# A minibinder against Ralstonia aldehyde dehydrogenase

The starting design is an 88-residue minibinder that rests its second and third helices, and the loop between them, against an aldehyde dehydrogenase from Ralstonia. All structures here are models, and every effect on binding is a computed estimate that no experiment has checked.

Target sequence: MKILLLDPPLIAPKVVWLASIGQVRLGAHLHGEWCIGVGERNTVLSKPEDMMPLLPLLEMDRVRFYGHLYKVAQDRAELAGIVQSFPEALLLRVSFESSVSDYWPMKAIDWIKAAGKVTPDVRGSLSTMLNKSWVPQRLRQRVEMLVKNSE

Starting binder sequence: SFEGLTLGEAKEELKKLMPKLGKVVEKIVKKVDEEEAKRIKKAYEFVEEIVSLPSVNDDEPPEFLVDDEAYKEYFKMIILLAKREKLQ

Computed backbone of the complex, before any changes:
């Protein structure tokens, strides 16, 4: 997926656009809510299924993505609180809860390893995914090692 | 197969397939729980919305239709969830 980190951000009347992921725009409302834009439609990101269009963001290195957010926060103090609240847990949860292959889950595990922690919400989604019969042994072993190393 | 098509041509071919996929989605969402139905609907709506956007540059390869692993995963999510829930 082609991912463009918008530096400087694209300032629109109600939204600051921070990245494009293919044809999807990722941004934040000036009132503090994260959103996506597809065509002329915007959607507030409040639950795991809202993150479905953002799954390809997991193809990007986590350090690079957050480095961009922190640079924006340094350049624009009014955005500092908003960029700190990126709903990463929702993205990770949708990758584990909605996947039918190991493509997104493997990339999500790499993001968790880069973050150095597993939040309770994400741990719950990992456990639910492991109960599914489609899960290959490679993915199961990666999750088991991830959970062991986080305790 | 969409091999050798421009982005605009690939979108037009996919537009022809979307109604058939929509009928499959309608059947699946009646057979799965509410959470799974939401996820299948979101994947379908996202793909349909992307297909409906105007092409900006027809000289570029159609990245979401041919070689983009992310878009292949979206189609797989819709179809394989149907198979997993046992279509009869």
């Amino acid at each position: 997926m082609k991912i463009l980190l918008l530096d400087p951000p694209l300032i629109a009347p109600k939204v600051v656009w921070l990245a494009s992921i293919g044809q999807v725009r990722l941004g934040a409302h000036l009132h503090g809510e994260w959103c996506i834009g597809v065509g002329e439609r915007n959607t507030v990101l409040s639950k795991p299924e809202d993150m479905m269009p953002l799954l390809p963001l997991l193809e990007m290195d986590r350090v690079r993505f957050y480095g961009h957010l922190y640079k924006v926060a340094q350049d624009r103090a009014e955005l500092a609180g908003i960029v700190q609240s990126f709903p990463e847990a929702l993205l990770l949860r949708v990758s584990f809860e909605s996947s039918v292959s190991d493509y997104w889950p493997m990339k999500a595990i790499d993001w968790i390893k880069a973050a150095g922690k597993v939040t309770p919400d994400v741990r719950g989604s990992l456990s639910t995914m492991l109960n599914k019969s489609w899960v290959p042994q490679r993915l199961r072993q990666r999750v088991e090692m991830l959970v062991k190393n986080s305790e | 197969s969409f091999e050798g098509l421009t982005l605009g041509e690939a979108k037009e071919e996919l537009k022809k397939l979307m109604p058939k996929l929509g009928k499959v989605v309608e059947k699946i969402v009646k057979k799965v729980d509410e959470e799974e139905a939401k996820r299948i609907k979101k994947a379908y709506e996202f793909v349909e919305e992307i297909v409906s956007l105007p092409s900006v540059n027809d000289d570029e390869p159609p990245e979401f239709l041919v070689d983009d692993e992310a878009y292949k995963e979206y189609f797989k999510m819709i179809i394989l969830l149907a198979k997993r829930e046992k279509l009869q």

On helix 2, binder Phe46 lies against target Val24 and Pro53. Salt bridges flank it, joining binder Lys42 to target Asp50 and binder Glu49 to target Arg41. The target has a Glu49 of its own, near binder Glu35.

On helix 3, binder Ala70 sits among target Met1, Pro56 and Trp104. Binder Glu73 hydrogen-bonds to target Ser101, and binder Tyr74 to the backbone of target Met52. Each round makes a swap in the template, meaning the best design so far, and is compared with it.

## Contacts along both helices

Round 1 makes E69K, which is predicted to diminish binding. Binder Glu69, at the start of helix 3, lies against target Tyr103. With lysine there, the model cannot place the binder reliably. The charge reversal may be responsible, but there are no new contacts to inspect.

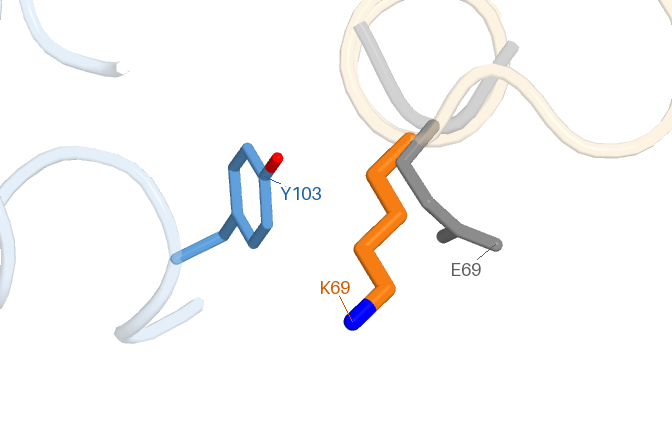
E69K beside target Tyr103, with the old side chain in gray, the new one in orange and the target in blue. Dashes in these pictures mark polar contacts in a single prediction; the text counts only contacts that most of the models share.

In round 2, E49P scores below the template. Binder Glu49 touches target Val38 and pairs with target Arg41, whereas the variant has no dependable bound arrangement. Proline removes the charge and lacks the backbone NH that a helix uses for hydrogen bonding, so either loss could matter.

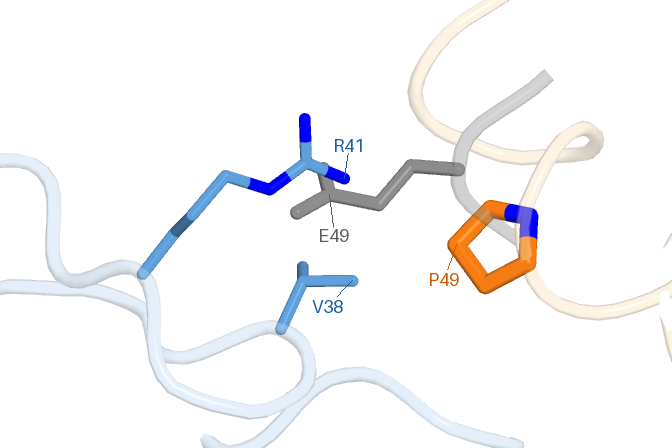
The binder's E49P swap with target Val38 and Arg41.

F46Y, in round 3, is expected to diminish binding. Binder Phe46 covers the nonpolar side chains of target Val24 and Pro53. Tyrosine adds only a hydroxyl, yet the docking becomes uncertain. A plausible reading is that this patch offers a polar group little in return for shedding its water.

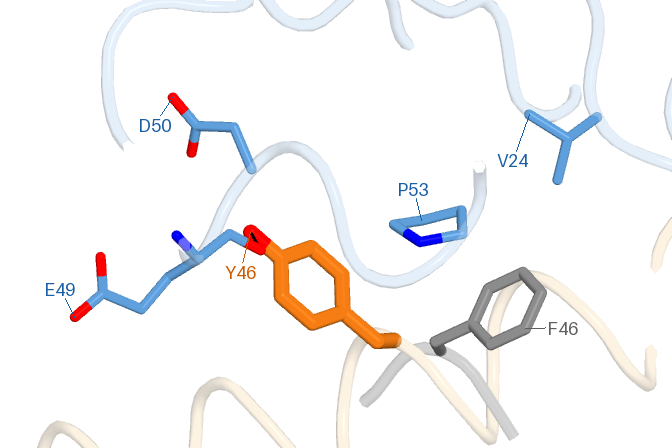
F46Y among target Val24, Glu49, Asp50 and Pro53.

Round 4 tries E35L and scores below the template. Binder Glu35, on helix 2, sits close to the like charge of target Glu49. Leucine would remove that apparent repulsion, but the variant finds no well-defined position on the target. The contacts do not explain the loss.

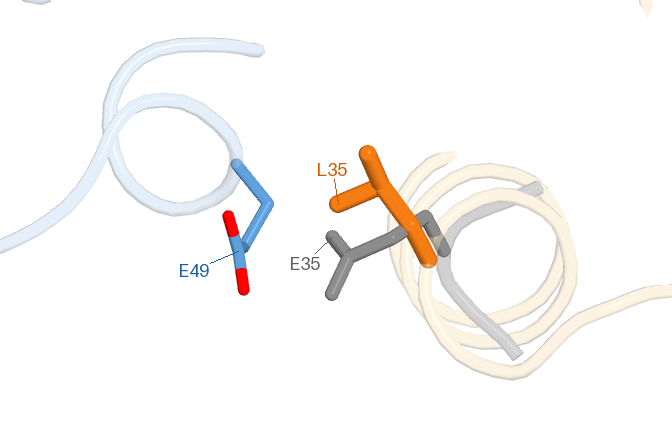
E35L next to target Glu49.

With E49L in round 5, the prediction is diminished binding. Leucine suits a helix and could in principle still touch target Val38, but it cannot form the salt bridge to target Arg41, and the modeled complex is unreliable. Since leucine and proline both lose ground, helix disruption alone seems insufficient, and the carboxylate probably contributes.

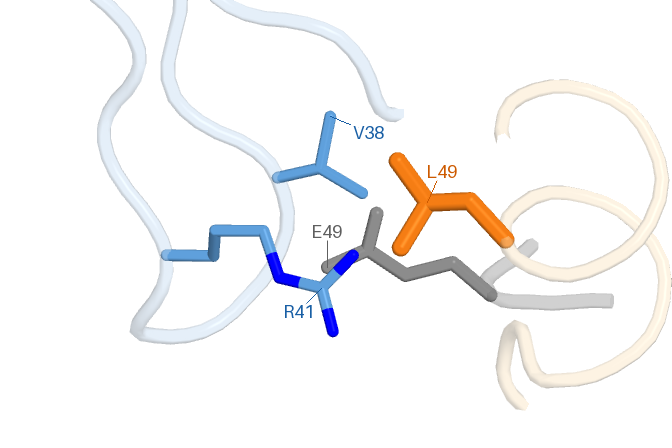
The binder's E49L swap beside target Val38 and Arg41.

Round 6 brings L80A, which is predicted to boost binding. Binder Leu80, late in helix 3, rests on target Val100, while alanine only grazes it. Alanine's strong preference for helices might help, though the contacts give no clear reason for the gain. L80A is carried forward in the template.

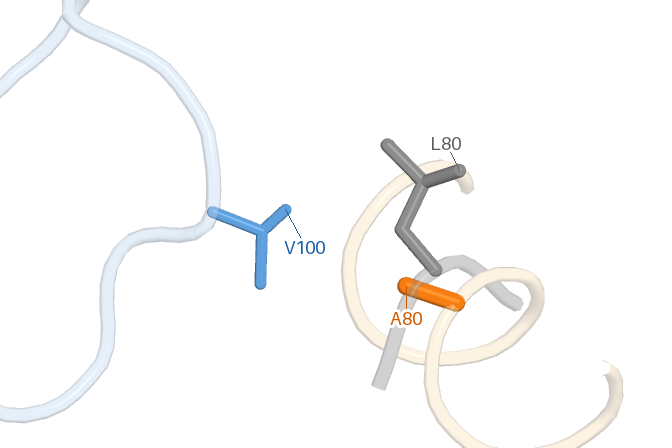
L80A opposite target Val100.

## Helix 2 around target Glu49 and Met52

In round 7, E35R scores below the template. Arginine would put a positive charge where binder Glu35 faces the acidic target Glu49, but no trustworthy placement emerges to show such a pair. Neither removing nor reversing this charge helps, so the glutamate may serve a role that the interface contacts do not reveal.

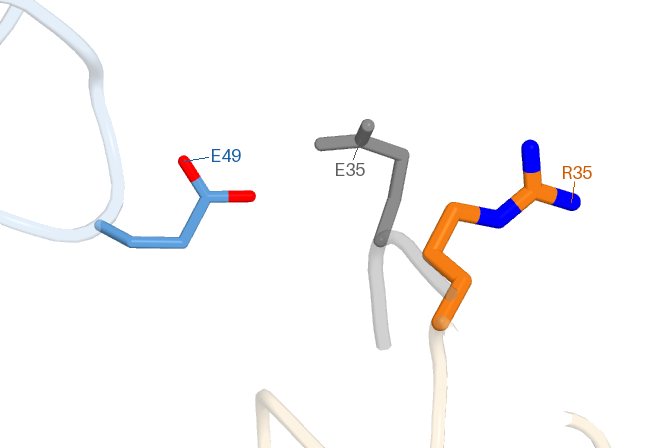
E35R near target Glu49.

A43K, the swap in round 8, is predicted to diminish binding sharply. Binder Ala43 points from helix 2 onto target Met52. With lysine, the binder's position is left unresolved. A long, charged side chain is probably costly to bury against the nonpolar methionine.

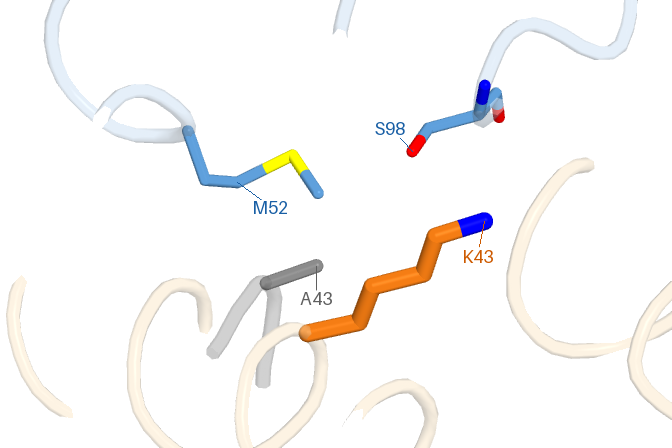
A43K laid onto the earlier design's pose, with target Met52 and Ser98.

Round 9 makes A43L, which scores far above the template. Leucine meets target Met52 just as alanine does, and its larger hydrocarbon surface likely fills the space more completely. Elsewhere, binder Arg39 gains contact with target Glu49, and binder Met77 trades target Met52 for Val100. Binder Glu35 no longer sits near target Glu49, and the salt bridge from binder Lys42 to target Asp50 drops out. The template now carries A43L/L80A.

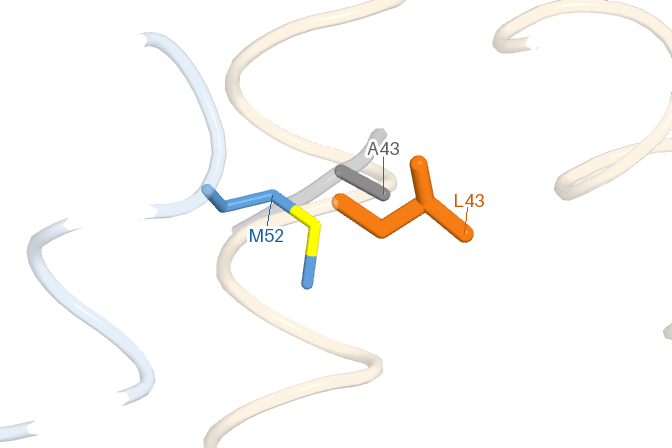
A43L against target Met52.

For R39H in round 10, the computed result is greatly diminished binding. In the template, binder Arg39 lies along target Glu49 and Glu97 and forms a salt bridge with the latter. Histidine still touches target Glu49 and hydrogen-bonds to target Ser98, but loses Glu97. Binder Lys42 regains target Asp50, while binder Glu35 again approaches target Glu49. The shorter, mostly neutral histidine apparently cannot replace arginine's reach and charge on this acidic patch.

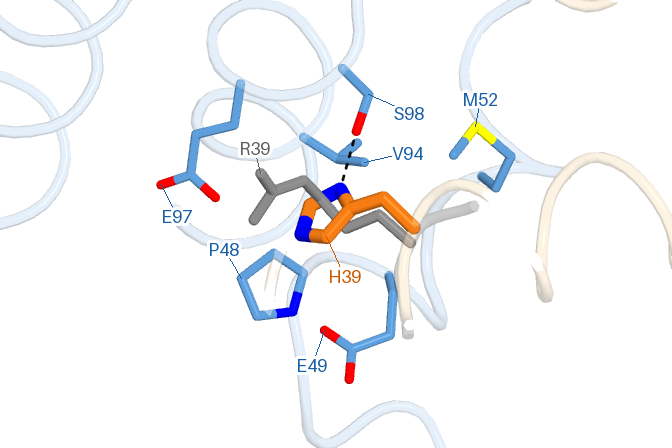
R39H surrounded by target residues including Glu49, Met52, Glu97 and Ser98.

## The target's aromatic and nonpolar patches

Round 11, E69M, scores far below the template. Methionine could offer target Tyr103 a flexible chain much like that of binder Glu69, yet the model reaches no firm arrangement of the two proteins. Together with E69K, this suggests that the acidic tip matters beyond simple contact with the ring.

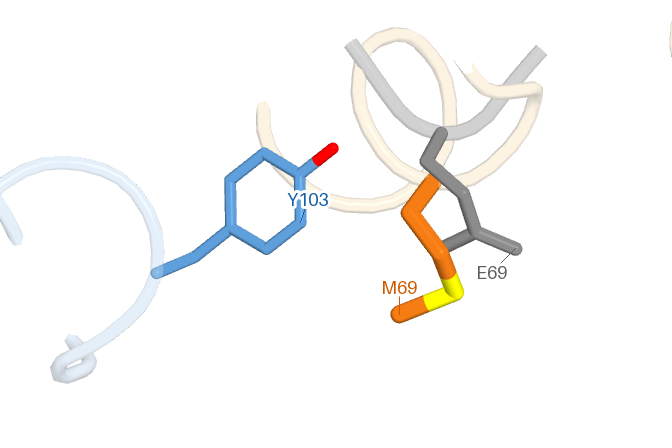
E69M alongside target Tyr103.

In round 12, F46K is expected to diminish binding severely. The ring of binder Phe46 covers target Val24 and Pro53, and the lysine variant cannot be docked with any certainty. Tyrosine and lysine both bring polarity to this spot, which supports the inference that it needs a wholly nonpolar partner.

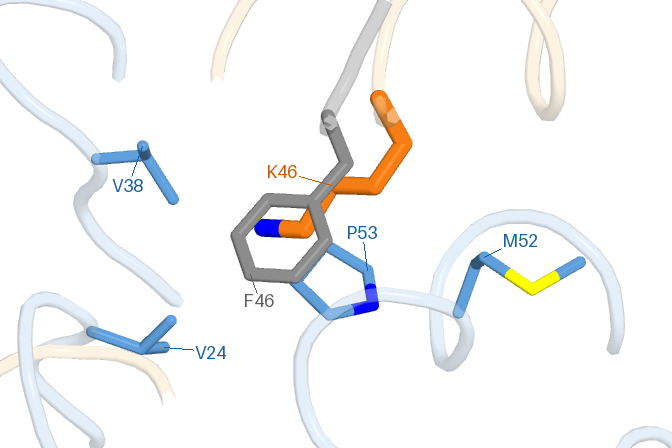
F46K laid onto the earlier design's pose, with target Val24, Val38, Met52 and Pro53.

A80M in round 13 scores about level with the template. Binder Ala80 by now sits against target Val100. Methionine does the same, and binder Lys76 also comes into contact with that valine. Because a long side chain is tolerated here, the earlier gain from L80A is hard to attribute to small size alone. Leucine's branched shape may have been the less comfortable fit. The template keeps Ala80.

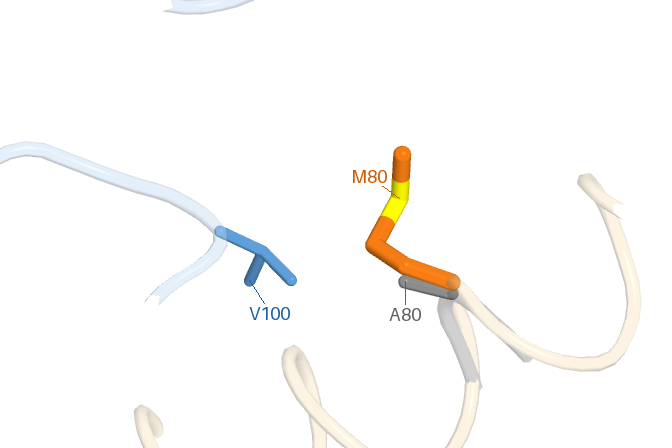
A80M facing target Val100.

Round 14 introduces L43Y, and predicted binding is much diminished. Binder Leu43 fits against target Met52, while the tyrosine variant has no settled position. The rigid ring may be too bulky, or its hydroxyl too polar. Across alanine, lysine, leucine and tyrosine, the results point to a medium-sized aliphatic side chain.

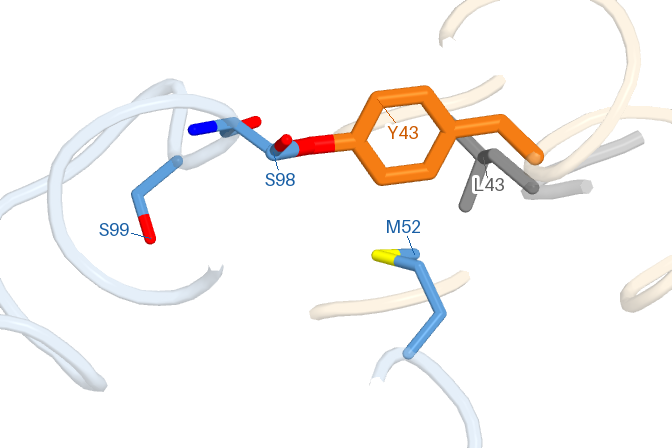
L43Y with target Met52, Ser98 and Ser99.

With A70K, round 15 scores far below the template. The methyl group of binder Ala70 nestles among target Met1, Pro56 and Trp104, and lysine leaves the complex poorly defined. Helix 3 probably approaches this nonpolar cluster too closely to admit a long, charged side chain, although one swap cannot separate size from charge.

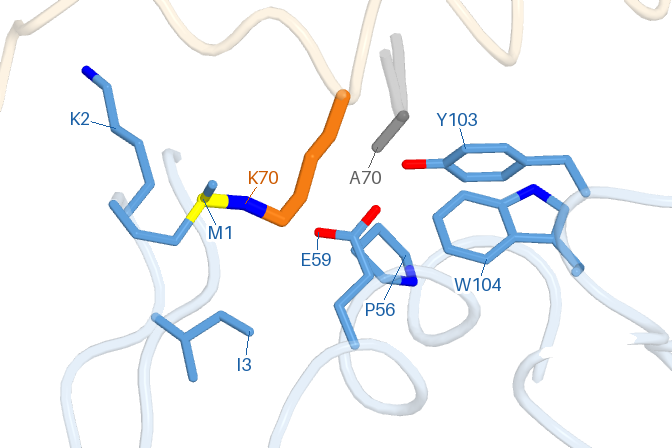
A70K among target residues including Met1, Pro56, Glu59, Tyr103 and Trp104.

## The binder loop and the rim of the interface

Round 16 makes F64R, which is predicted to boost binding. Neither phenylalanine nor arginine at this loop position keeps up a contact with the target, and the differences appear elsewhere. Binder Lys42 recovers its salt bridge to target Asp50, binder Phe46 reaches target Met1, and the backbone of binder Pro54 hydrogen-bonds to target Gln23. Packing is lost between binder Arg39 and target Glu49, and between binder Tyr74 and target Met52. The effect is presumably indirect, perhaps through the way the loop settles. The template becomes A43L/F64R/L80A.

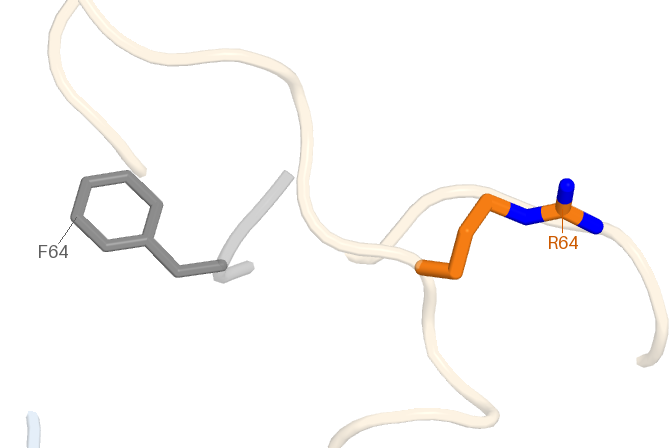
F64R, with the old binder laid onto the new pose and no target residue near enough to draw.

In round 17, E69W scores far below the template. Tryptophan keeps the contact that binder Glu69 makes with target Tyr103. Binder Val56 gains target Gln23, and binder Tyr74 again leans on target Met52, but Tyr74 loses a hydrogen bond to the backbone of target Pro53, and binder Phe46 parts from target Met1. Positive, flexible nonpolar and aromatic replacements all fall short of glutamate, so touching Tyr103 seems insufficient. The contacts do not show why the acid is preferred.

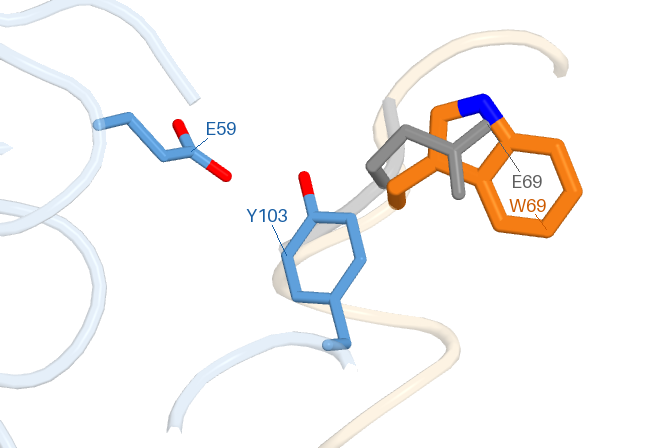
E69W near target Glu59 and Tyr103.

K38S, in round 18, leaves predicted binding essentially unchanged. Binder Lys38, on helix 2, lies against target Glu49. Serine keeps that contact and adds a hydrogen bond, and binder Arg39 touches the same glutamate again. These gains may offset the loss of a positive charge near an acid. Lys38 stays in the template.

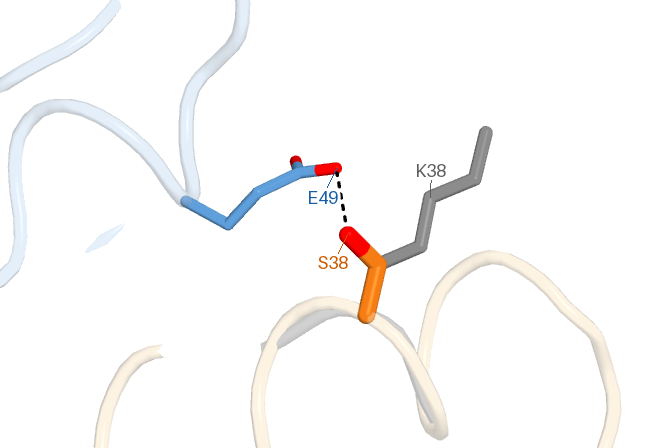
K38S beside target Glu49.

## The whole interface

The best design overall is A43L/F64R/L80A. It scores far above the starting design, and its interface is modeled with confidence.

Final binder sequence: SFEGLTLGEAKEELKKLMPKLGKVVEKIVKKVDEEEAKRIKKLYEFVEEIVSLPSVNDDEPPERLVDDEAYKEYFKMIIALAKREKLQ

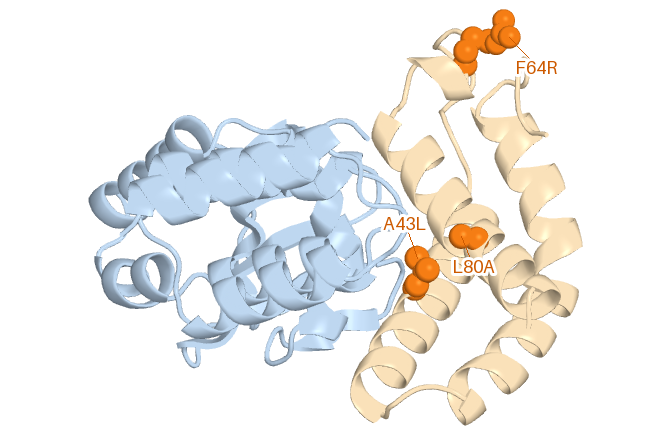
The final complex, with the target in pale blue, the binder in pale orange and the side chains changed by A43L/F64R/L80A as orange spheres.

The predictions favor a nonpolar center with closely matched side chains. Binder position 43 does best with leucine against target Met52, the largest single gain. Position 46 prefers phenylalanine over target Met1, Val24 and Pro53, and position 70 is well served by alanine among target Met1, Pro56 and Trp104. Position 80, by target Val100, accepts alanine or methionine.

Around that center, the models favor charged binder residues: Arg39 paired with target Glu97, Glu69 beside target Tyr103, and Arg64 in the loop, away from direct contact. Binder Glu49 is preferred near target Val38, although its swaps were made on the starting design and its salt bridge to target Arg41 is absent from the final model. Position 38 takes lysine or serine equally well. Binder Glu73 and Tyr74 supply hydrogen bonds in both the starting and final models, but no swap tests them.

The predictions argue against lysine at binder positions 43, 46 and 70, tyrosine at 43 and 46, histidine at 39, and proline or leucine at 49. They also favor leaving binder Glu69 and Glu35 in place, even though Glu35 sits near a like charge on the target.